The surface this nanobody covered was formed by a helix, a neighbouring strand and the loops around them, near the C-terminal end of the sequence modelled for an NAD(P)H-binding protein from Rothia. Aromatic and aliphatic side chains lay across it, with charged residues at its margins.

The target sequence was: MNIVVVGASGYAGRHIVEQAHRRGHRVRAVVRDKARAESAGAWGAPSLTNMVDEWAVGDVTDRSWAAGVCEGADAVISALGVTRQKADPWDIDYRANLNFLESARAHNVTRFCYVNAHTC

The starting nanobody was: QVKLQESGGGLVQPGGSLRLSCASSVPISSLLMMGWYRQAPGKQRELVAGIMISGNTAYADSVKGRFTISRDDAKNTVFLQMNSLTTEDTAVYYCNAVRILRGRPQDYWGQGTQVTVSS

Predicted structure:
Amino acid sequence: MNIVVVGASGYAGRHIVEQAHRRGHRVRAVVRDKARAESAGAWGAPSLTNMVDEWAVGDVTDRSWAAGVCEGADAVISALGVTRQKADPWDIDYRANLNFLESARAHNVTRFCYVNAHTC
Amino acid sequence: QVKLQESGGGLVQPGGSLRLSCASSVPISSLLMMGWYRQAPGKQRELVAGIMISGNTAYADSVKGRFTISRDDAKNTVFLQMNSLTTEDTAVYYCNAVRILRGRPQDYWGQGTQVTVSS
């Protein structure tokens, strides 16, 4: 499957990308900073180097950029959450998830899963 | 089949306050996100405030510092506290919820509640 992973450079997102890659899926990783994603993450989270088939690098709150991100995807997995409330804009989760819900609908993606450390 | 019922709208003077409520027919802990949108005559519907299942919130720039969204899981209700109201806040306010059901996002909307800010 072609899987879009939103929040791919976070703790949960890195493990989701690794598992999707190991299962033979094609991964489109959505990140703000590719170089940071290709470095090792906190708490033993893997570097995404050689695990990603396609990069979507940009601002997840930019609605016009996000609109095209889900093109050709079979599923979206959002691990986008605030890693620290004081480190990110307080409204990034809500607006970004709306953007990717819209992108998924616009491209007829029928599977959307949200992953949150508090609910998954 | 999520039903949303808004209440708390009405007429208020500039500088006044209102508290909107949105009661959900299902546990709000099962909803990905809930939010308040508003639509003034001749304008597009806009997001006012939202709250994620994670507890993270979002606000429109025009309401930051004046409006507060909150949730009470025991009452299955989301609130919008609106302070320091101006005539520019006059609109119909709609409650929205997004539920993921078997991987499919479903949107639900309330019928709306009128807020009028006038001298």

Residues are numbered sequentially along each chain, not by an antibody scheme. All structures and changes in binding came from computation, and nothing was measured at the bench. Each mutant was compared with the parent sequence, meaning the best design up to that point.

At the outset, the binder's CDR1 and CDR2 lay against target Y94 and Y114 and their neighbours. CDR3 paired its backbone with the target strand at F112 and reached the helix at L101 and R105.

L32F improved the predicted affinity. In CDR1, the leucine had touched only target Y114, whereas the phenylalanine also reached N97 on the helix and F112 on the strand. The larger, flat ring probably filled the space between the two elements better, with aromatic neighbours to lean on. The mutation entered the parent sequence.

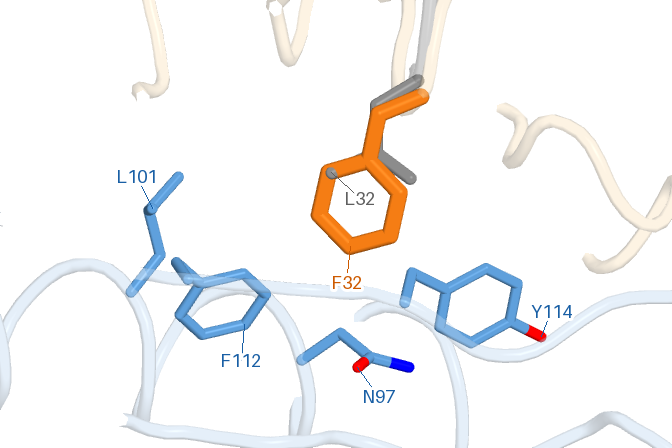
L32F beside target N97, L101, F112 and Y114, with the old side chain gray, the new one orange and target residues blue. Dashes in these pictures mark polar contacts in a single prediction; the text counts only contacts that most of the models share.

Once I100V was made, the modelled interaction was weakened. This CDR3 isoleucine had rested on target F112, while the valine touched T119 instead. Removing a single carbon seems to have traded a useful hydrophobic contact for a poorer one, and the isoleucine stayed.

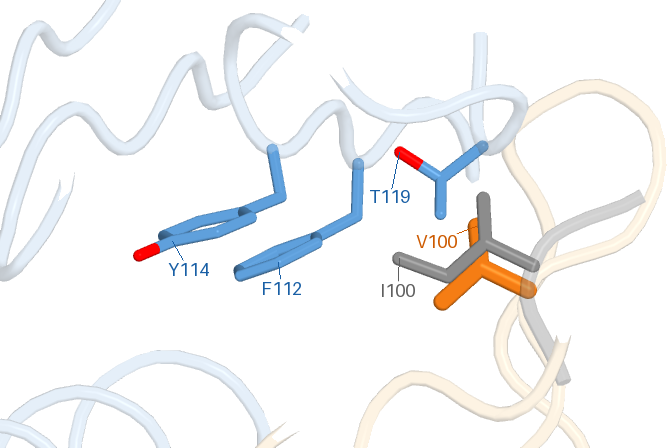
I100V with target F112, Y114 and T119.

Predicted affinity after F32K+I51V+I53T stood far below that of the parent sequence. No reliable complex emerged, so there were no new contacts to read. Binder F32 and I53 had both leaned on target Y114, while I51 only grazed Y94. Putting a charge and a hydroxyl against that aromatic surface was plausibly costly, although the mutations could not be judged separately.

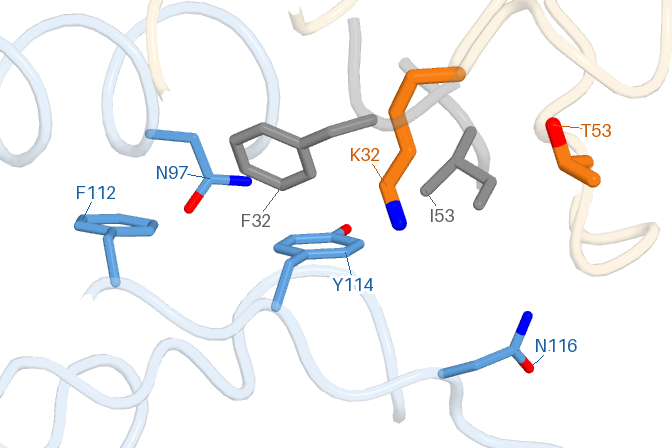
F32K and I53T near target N97, F112, Y114 and N116.

G55W left the predicted affinity about the same. Neither the glycine nor the tryptophan at this CDR2 position made a lasting contact with the target, and binder M52 lost a contact with target N97 at no evident cost. The added bulk apparently had nothing to engage, and it was not kept.

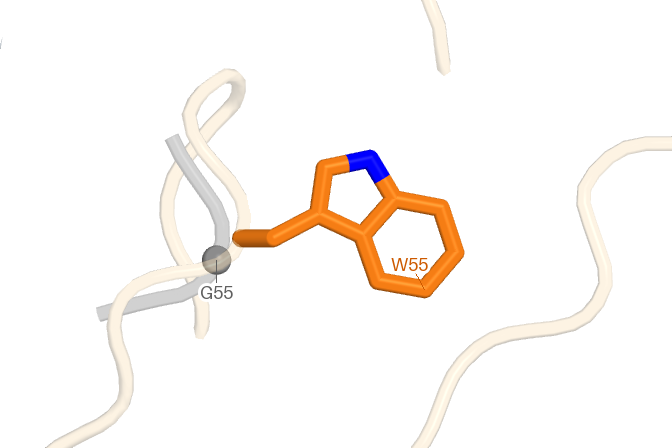
G55W, with no target residue close enough to be drawn.

With N56I, the computed interaction was undermined. The CDR2 asparagine had lain against target W90 and D93 and hydrogen-bonded to D93. Isoleucine touched G81 and W90 but could not make that bond, and binder M52 also lost contact with D93. Hydrophobic packing seemed a poor substitute for a polar group beside the aspartate.

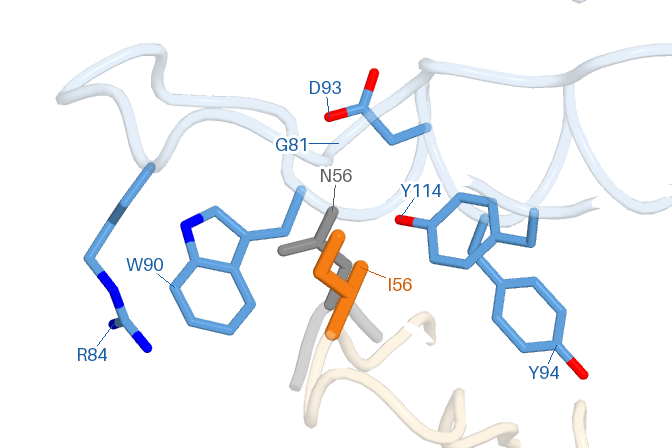
N56I among target G81, W90, D93 and Y94.

Affinity after N56S was predicted to exceed that of the parent sequence. Serine also gave up the asparagine's contacts with target W90 and D93, but it formed a hydrogen bond to the backbone of Y94. A short side chain with a hydroxyl probably let the loop settle against the start of the helix, outweighing a lost contact between binder A58 and target D91. S56 was carried forward.

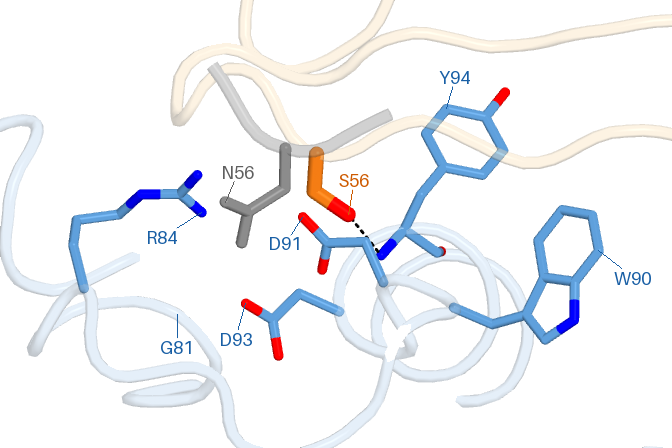
N56S with target W90, D91, D93 and Y94.

R102F+G103K+P105L, all in CDR3, severely compromised the predicted affinity. Binder R102 had made a backbone hydrogen bond to target R111, and the phenylalanine had no stable contact. K103 retained the glycine's backbone pairing with target F112 and added contact with C113, while L105 touched target L101 and F112 as the proline had. So large a drop was not obvious from these contacts. Replacing a glycine and a proline together may have disfavoured the loop's bound shape.

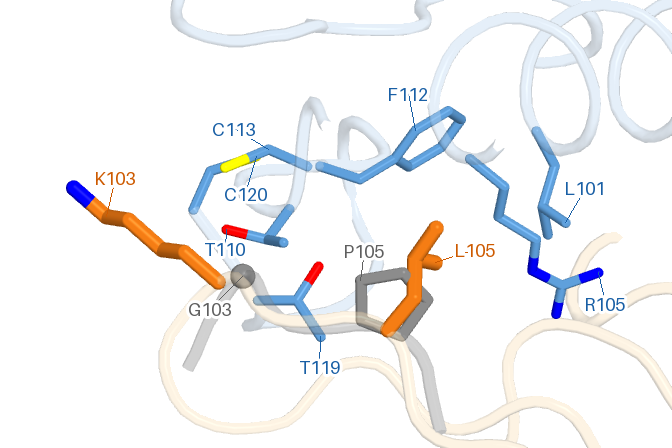
G103K and P105L near target L101, F112 and C113.

After T57I, the modelled interaction was essentially preserved. The CDR2 threonine had only brushed target D91 and Y94, and the isoleucine only brushed W90 and D91. Extra hydrophobicity apparently gained nothing at so marginal a position, and the parent sequence kept its threonine.

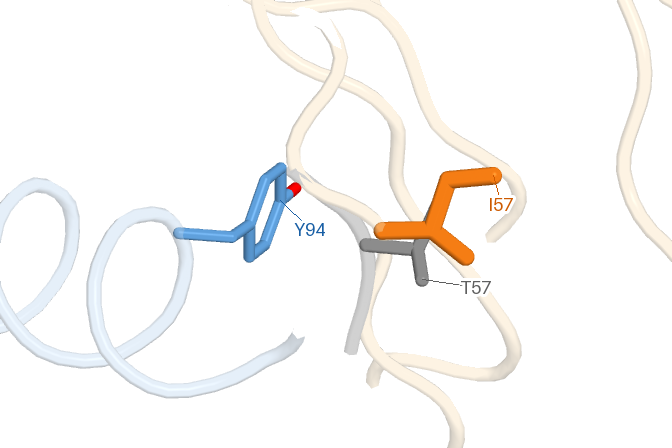
T57I beside target Y94.

Predicted affinity after P105D fell below that of the parent sequence. The aspartate made a salt bridge with target R105 and still touched L101, but it lost the proline's contact with F112. The ion pair probably could not repay that loss and the cost of placing a carboxylate against a hydrophobic patch.

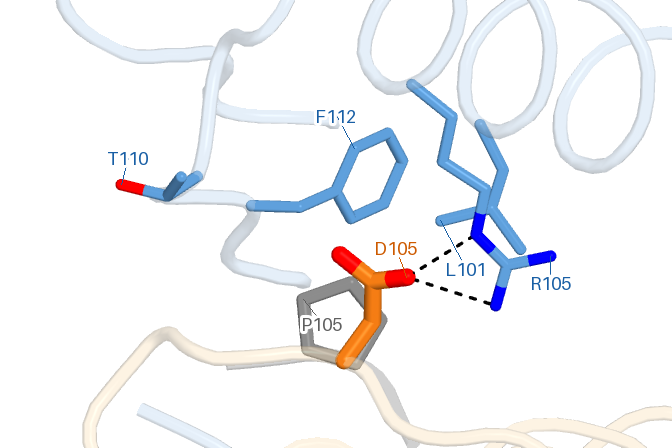
P105D with target L101, R105 and F112.

D107V made little difference to the predicted affinity. It removed the CDR3 salt bridge to target R105, and the valine found no regular partner. Nearby, binder F32 gained contact with target L101, V98 lost it, and R104 lost a hydrogen bond to target T110. The bridge may have been worth little, as is common for exposed ion pairs. With nothing gained, D107 remained.

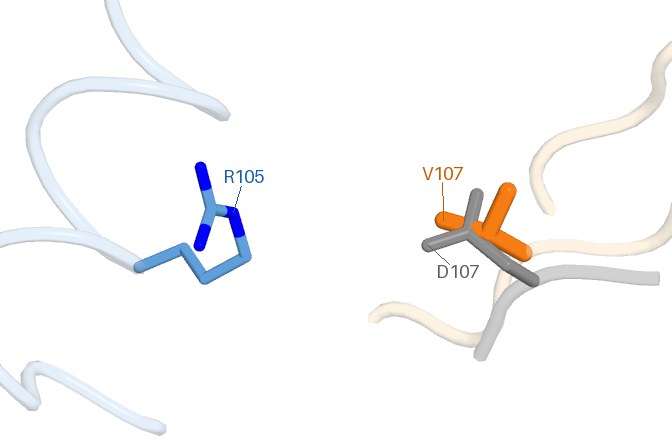
D107V beside target R105.

Once V98F was introduced, the computed interaction was badly weakened. The CDR3 valine had sat on target L101, and the phenylalanine touched both L98 and L101 of the target helix. Farther along the loop, however, binder R104 lost its hydrogen bond to target T110. The ring may have been too large for the space and shifted CDR3, though the contacts alone did not account for the size of the loss.

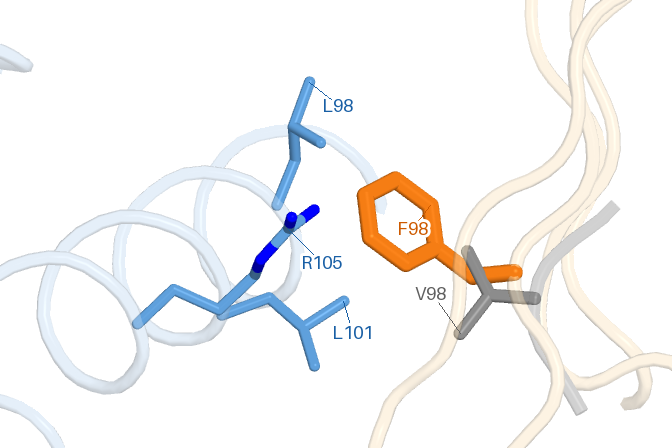
V98F against target L98, L101 and R105.

With M33L+Y59D+P105Y, predicted affinity rose above that of the parent sequence. In CDR1, L33 kept the methionine's contacts with target Y94 and L98 but not N97. In CDR2, D59 lost the tyrosine's backbone hydrogen bond to target R95. The broadest change was at binder position 105, where proline had touched target L101 and F112. Tyrosine kept these, extended to target R105, V109 and T110, and hydrogen-bonded to the backbone of R105 and V109.

A ring with a polar tip would suit this spot, where a hydrophobic patch meets backbone groups at the end of the helix. That made it a plausible source of the gain, but the mutations arrived together and none could be credited alone. All three were carried forward.

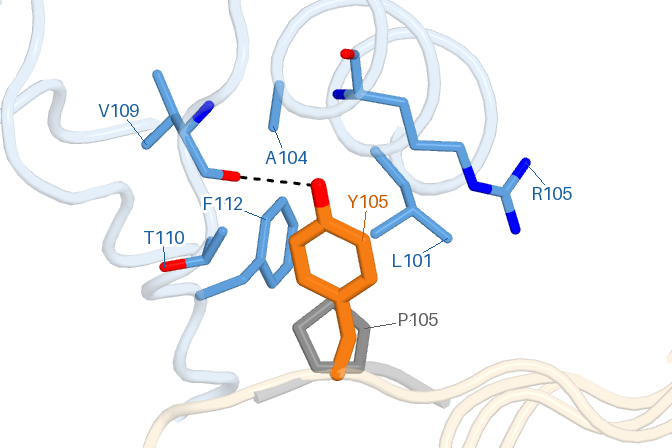
P105Y among target L101, A104, R105, V109, T110 and F112.

F32Y+V98Y+I100V lowered the predicted affinity. Binder Y32 kept the phenylalanine's contacts, reached target L101 and hydrogen-bonded to N97. Binder Y98 added target L98 to its contact with L101, while V100 held F112 but lost T119. Although CDR1 gained further contacts with the helix, binder S56 lost its bond to the Y94 backbone. The result agreed with the earlier setbacks from a ring at position 98 and valine at 100, leaving the effect of F32Y itself unresolved.

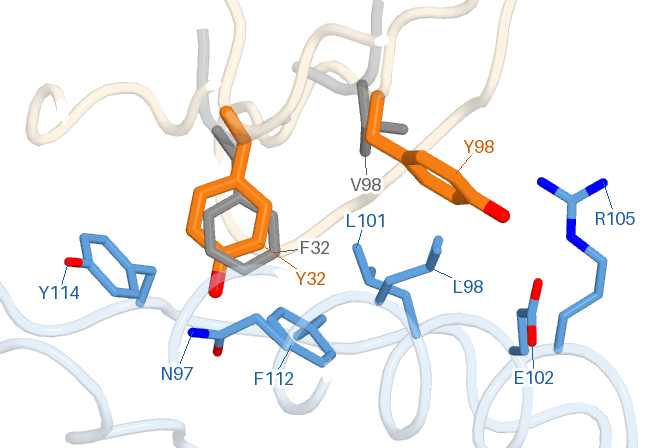
F32Y and V98Y near target N97, L98, L101, F112 and Y114.

Once Y105K was made, the modelled interaction was greatly undermined. The binder could no longer be placed with confidence. Lysine removed the ring that had covered target L101 and F112, along with the hydroxyl suited to the nearby backbone, and it would have brought a positive charge close to target R105. Any of these could have contributed.

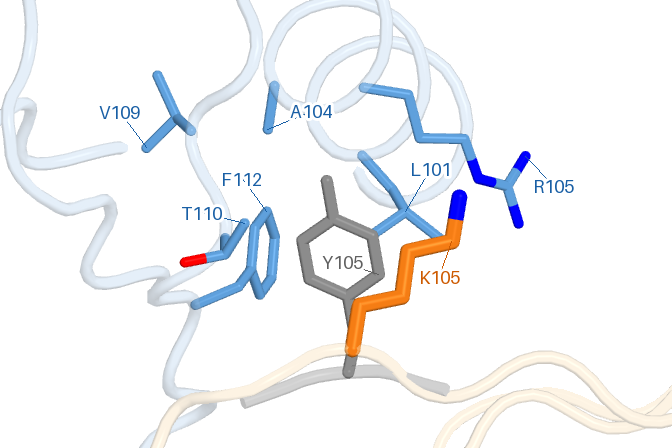
Y105K laid onto the earlier design's pose, with target L101, R105, V109 and F112.

Predicted affinity after S56Y+G103L+Y105F was far below that of the parent sequence. Here too there was no trustworthy pose. In the parent sequence, binder S56 hydrogen-bonded to target D91 and the Y94 backbone, G103 paired with the backbone of F112 and T119, and Y105 bonded to the end of the helix. The mutant added bulk at the first two sites and removed the hydroxyl at the third, so the loss could not be assigned to one change.

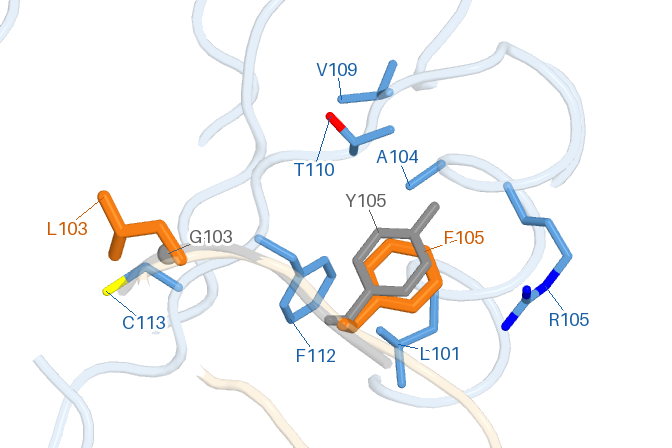
Y105F and G103L near target L101, R105, V109, F112 and C113.

G103L on its own compromised the predicted affinity, though less severely. Leucine kept the backbone pairing with target F112 and touched C113, but the pairing with T119 disappeared. Next door, binder R104 exchanged its hydrogen bond to target T110 for packing on T110 and R111. Glycine probably allowed a closer fit between the backbones than a residue with a side chain could, and it was retained.

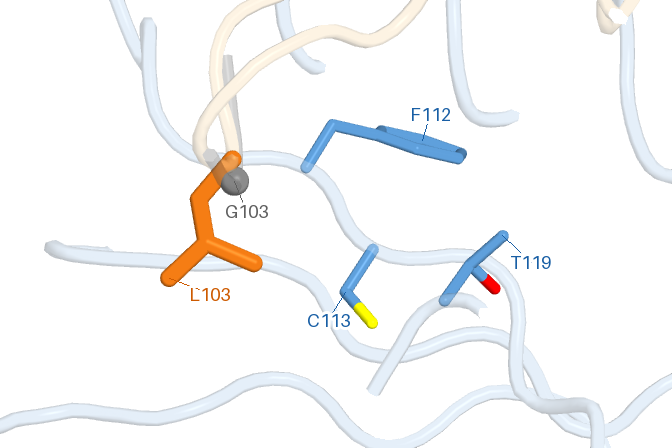
G103L beside target F112, C113 and T119.

With S56M, the computed interaction was much weaker. Methionine lay against target R84, W90 and D93 but forfeited the serine's hydrogen bonds to D91 and the Y94 backbone. As with isoleucine earlier, a larger nonpolar side chain found things to touch, yet apparently could not replace a small polar one.

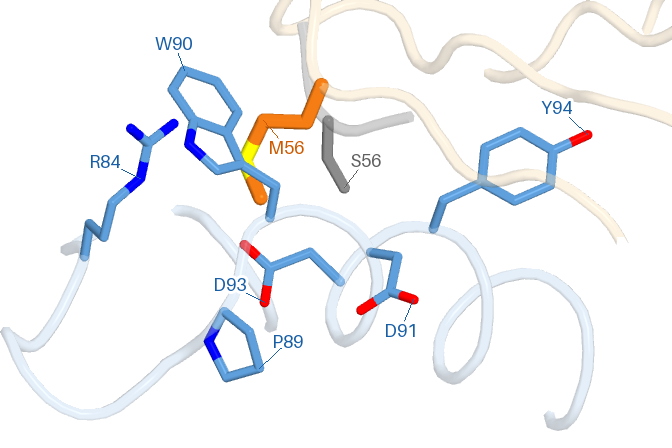
S56M among target R84, W90, D91, D93 and Y94.

Affinity after S56D+I100S+Y105T was predicted to lie far beneath that of the parent sequence. Binder D56 lost the serine's hydrogen bonds, touched target W90 and put a negative charge near D93. S100 only skimmed the strand where isoleucine had packed on target F112 and T119. T105 kept contact with target L101 and F112 and hydrogen-bonded to R105, but no longer reached V109 or T110. Charge repulsion and reduced packing probably both mattered, in unknown proportions.

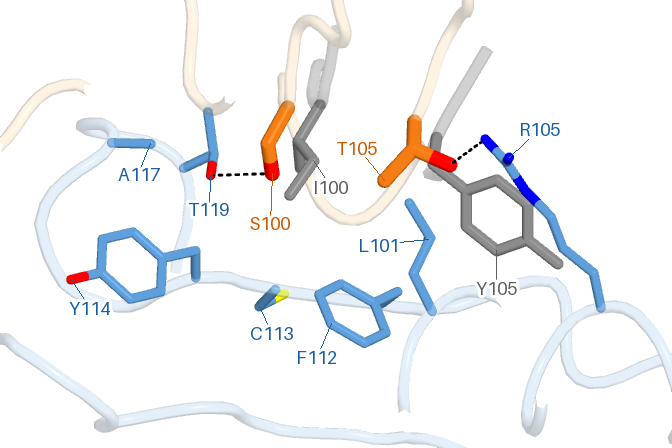
Y105T and I100S with target L101, R105, F112, Y114 and T119.

L33Y sharply reduced the predicted affinity. The leucine had sat against target Y94 and L98, and with tyrosine no convincing complex was obtained. Since methionine and leucine had both been accommodated on this face of the helix, the rigid ring and its hydroxyl were probably too much for the space.

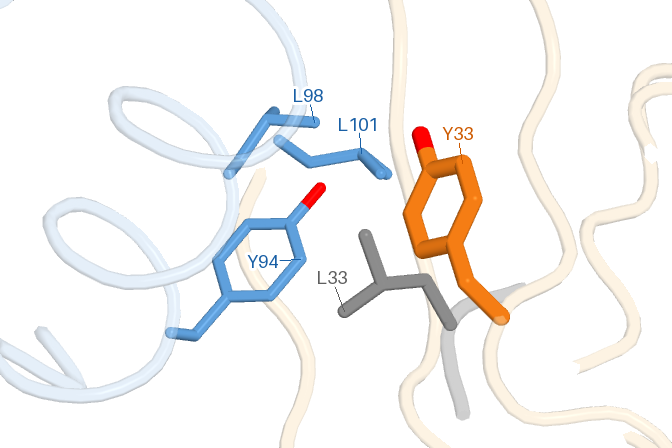
L33Y beside target Y94, L98 and L101.

The best design overall was therefore L32F+M33L+N56S+Y59D+P105Y. It was predicted to bind far better than the starting nanobody, and its interface was modelled with confidence.

Its sequence was: QVKLQESGGGLVQPGGSLRLSCASSVPISSLFLMGWYRQAPGKQRELVAGIMISGSTADADSVKGRFTISRDDAKNTVFLQMNSLTTEDTAVYYCNAVRILRGRYQDYWGQGTQVTVSS

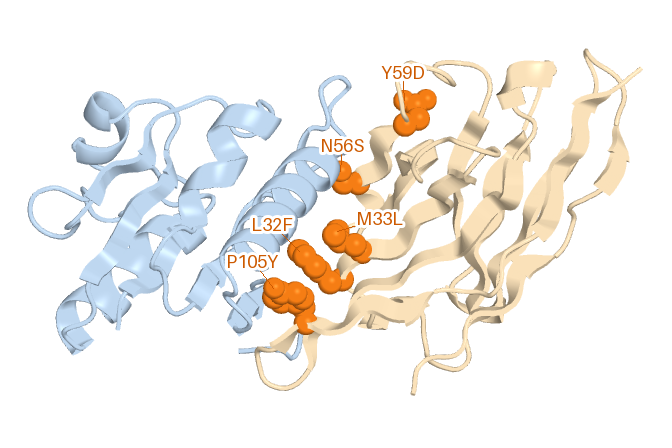
The whole final complex, with the target pale blue, the binder pale orange and the side chains that differ from the start as orange spheres.

Taken together, the predictions favoured a hydrophobic core fitted closely to the target's helix and strand. At binder position 32, that meant phenylalanine spanning target N97, F112 and Y114. Around it they favoured aliphatic side chains: leucine at 33 on target Y94 and L98, valine at 98 on L101, and isoleucine at 100 on F112. Binder M52 and I53 also covered Y114, although neither was varied alone.

At the edges, the predictions favoured hydrogen bonds to the target backbone. These came from a small serine at 56 by target Y94, glycine at 103 against F112 and T119, and tyrosine at 105, which also covered L101 and F112. Changes at 55, 57 and 107 offered no predicted gain. The things to avoid were aromatic rings at 33 or 98, a shorter side chain at 100, bulk at 103, larger nonpolar residues at 56 and a charge at 105, even one that formed a salt bridge.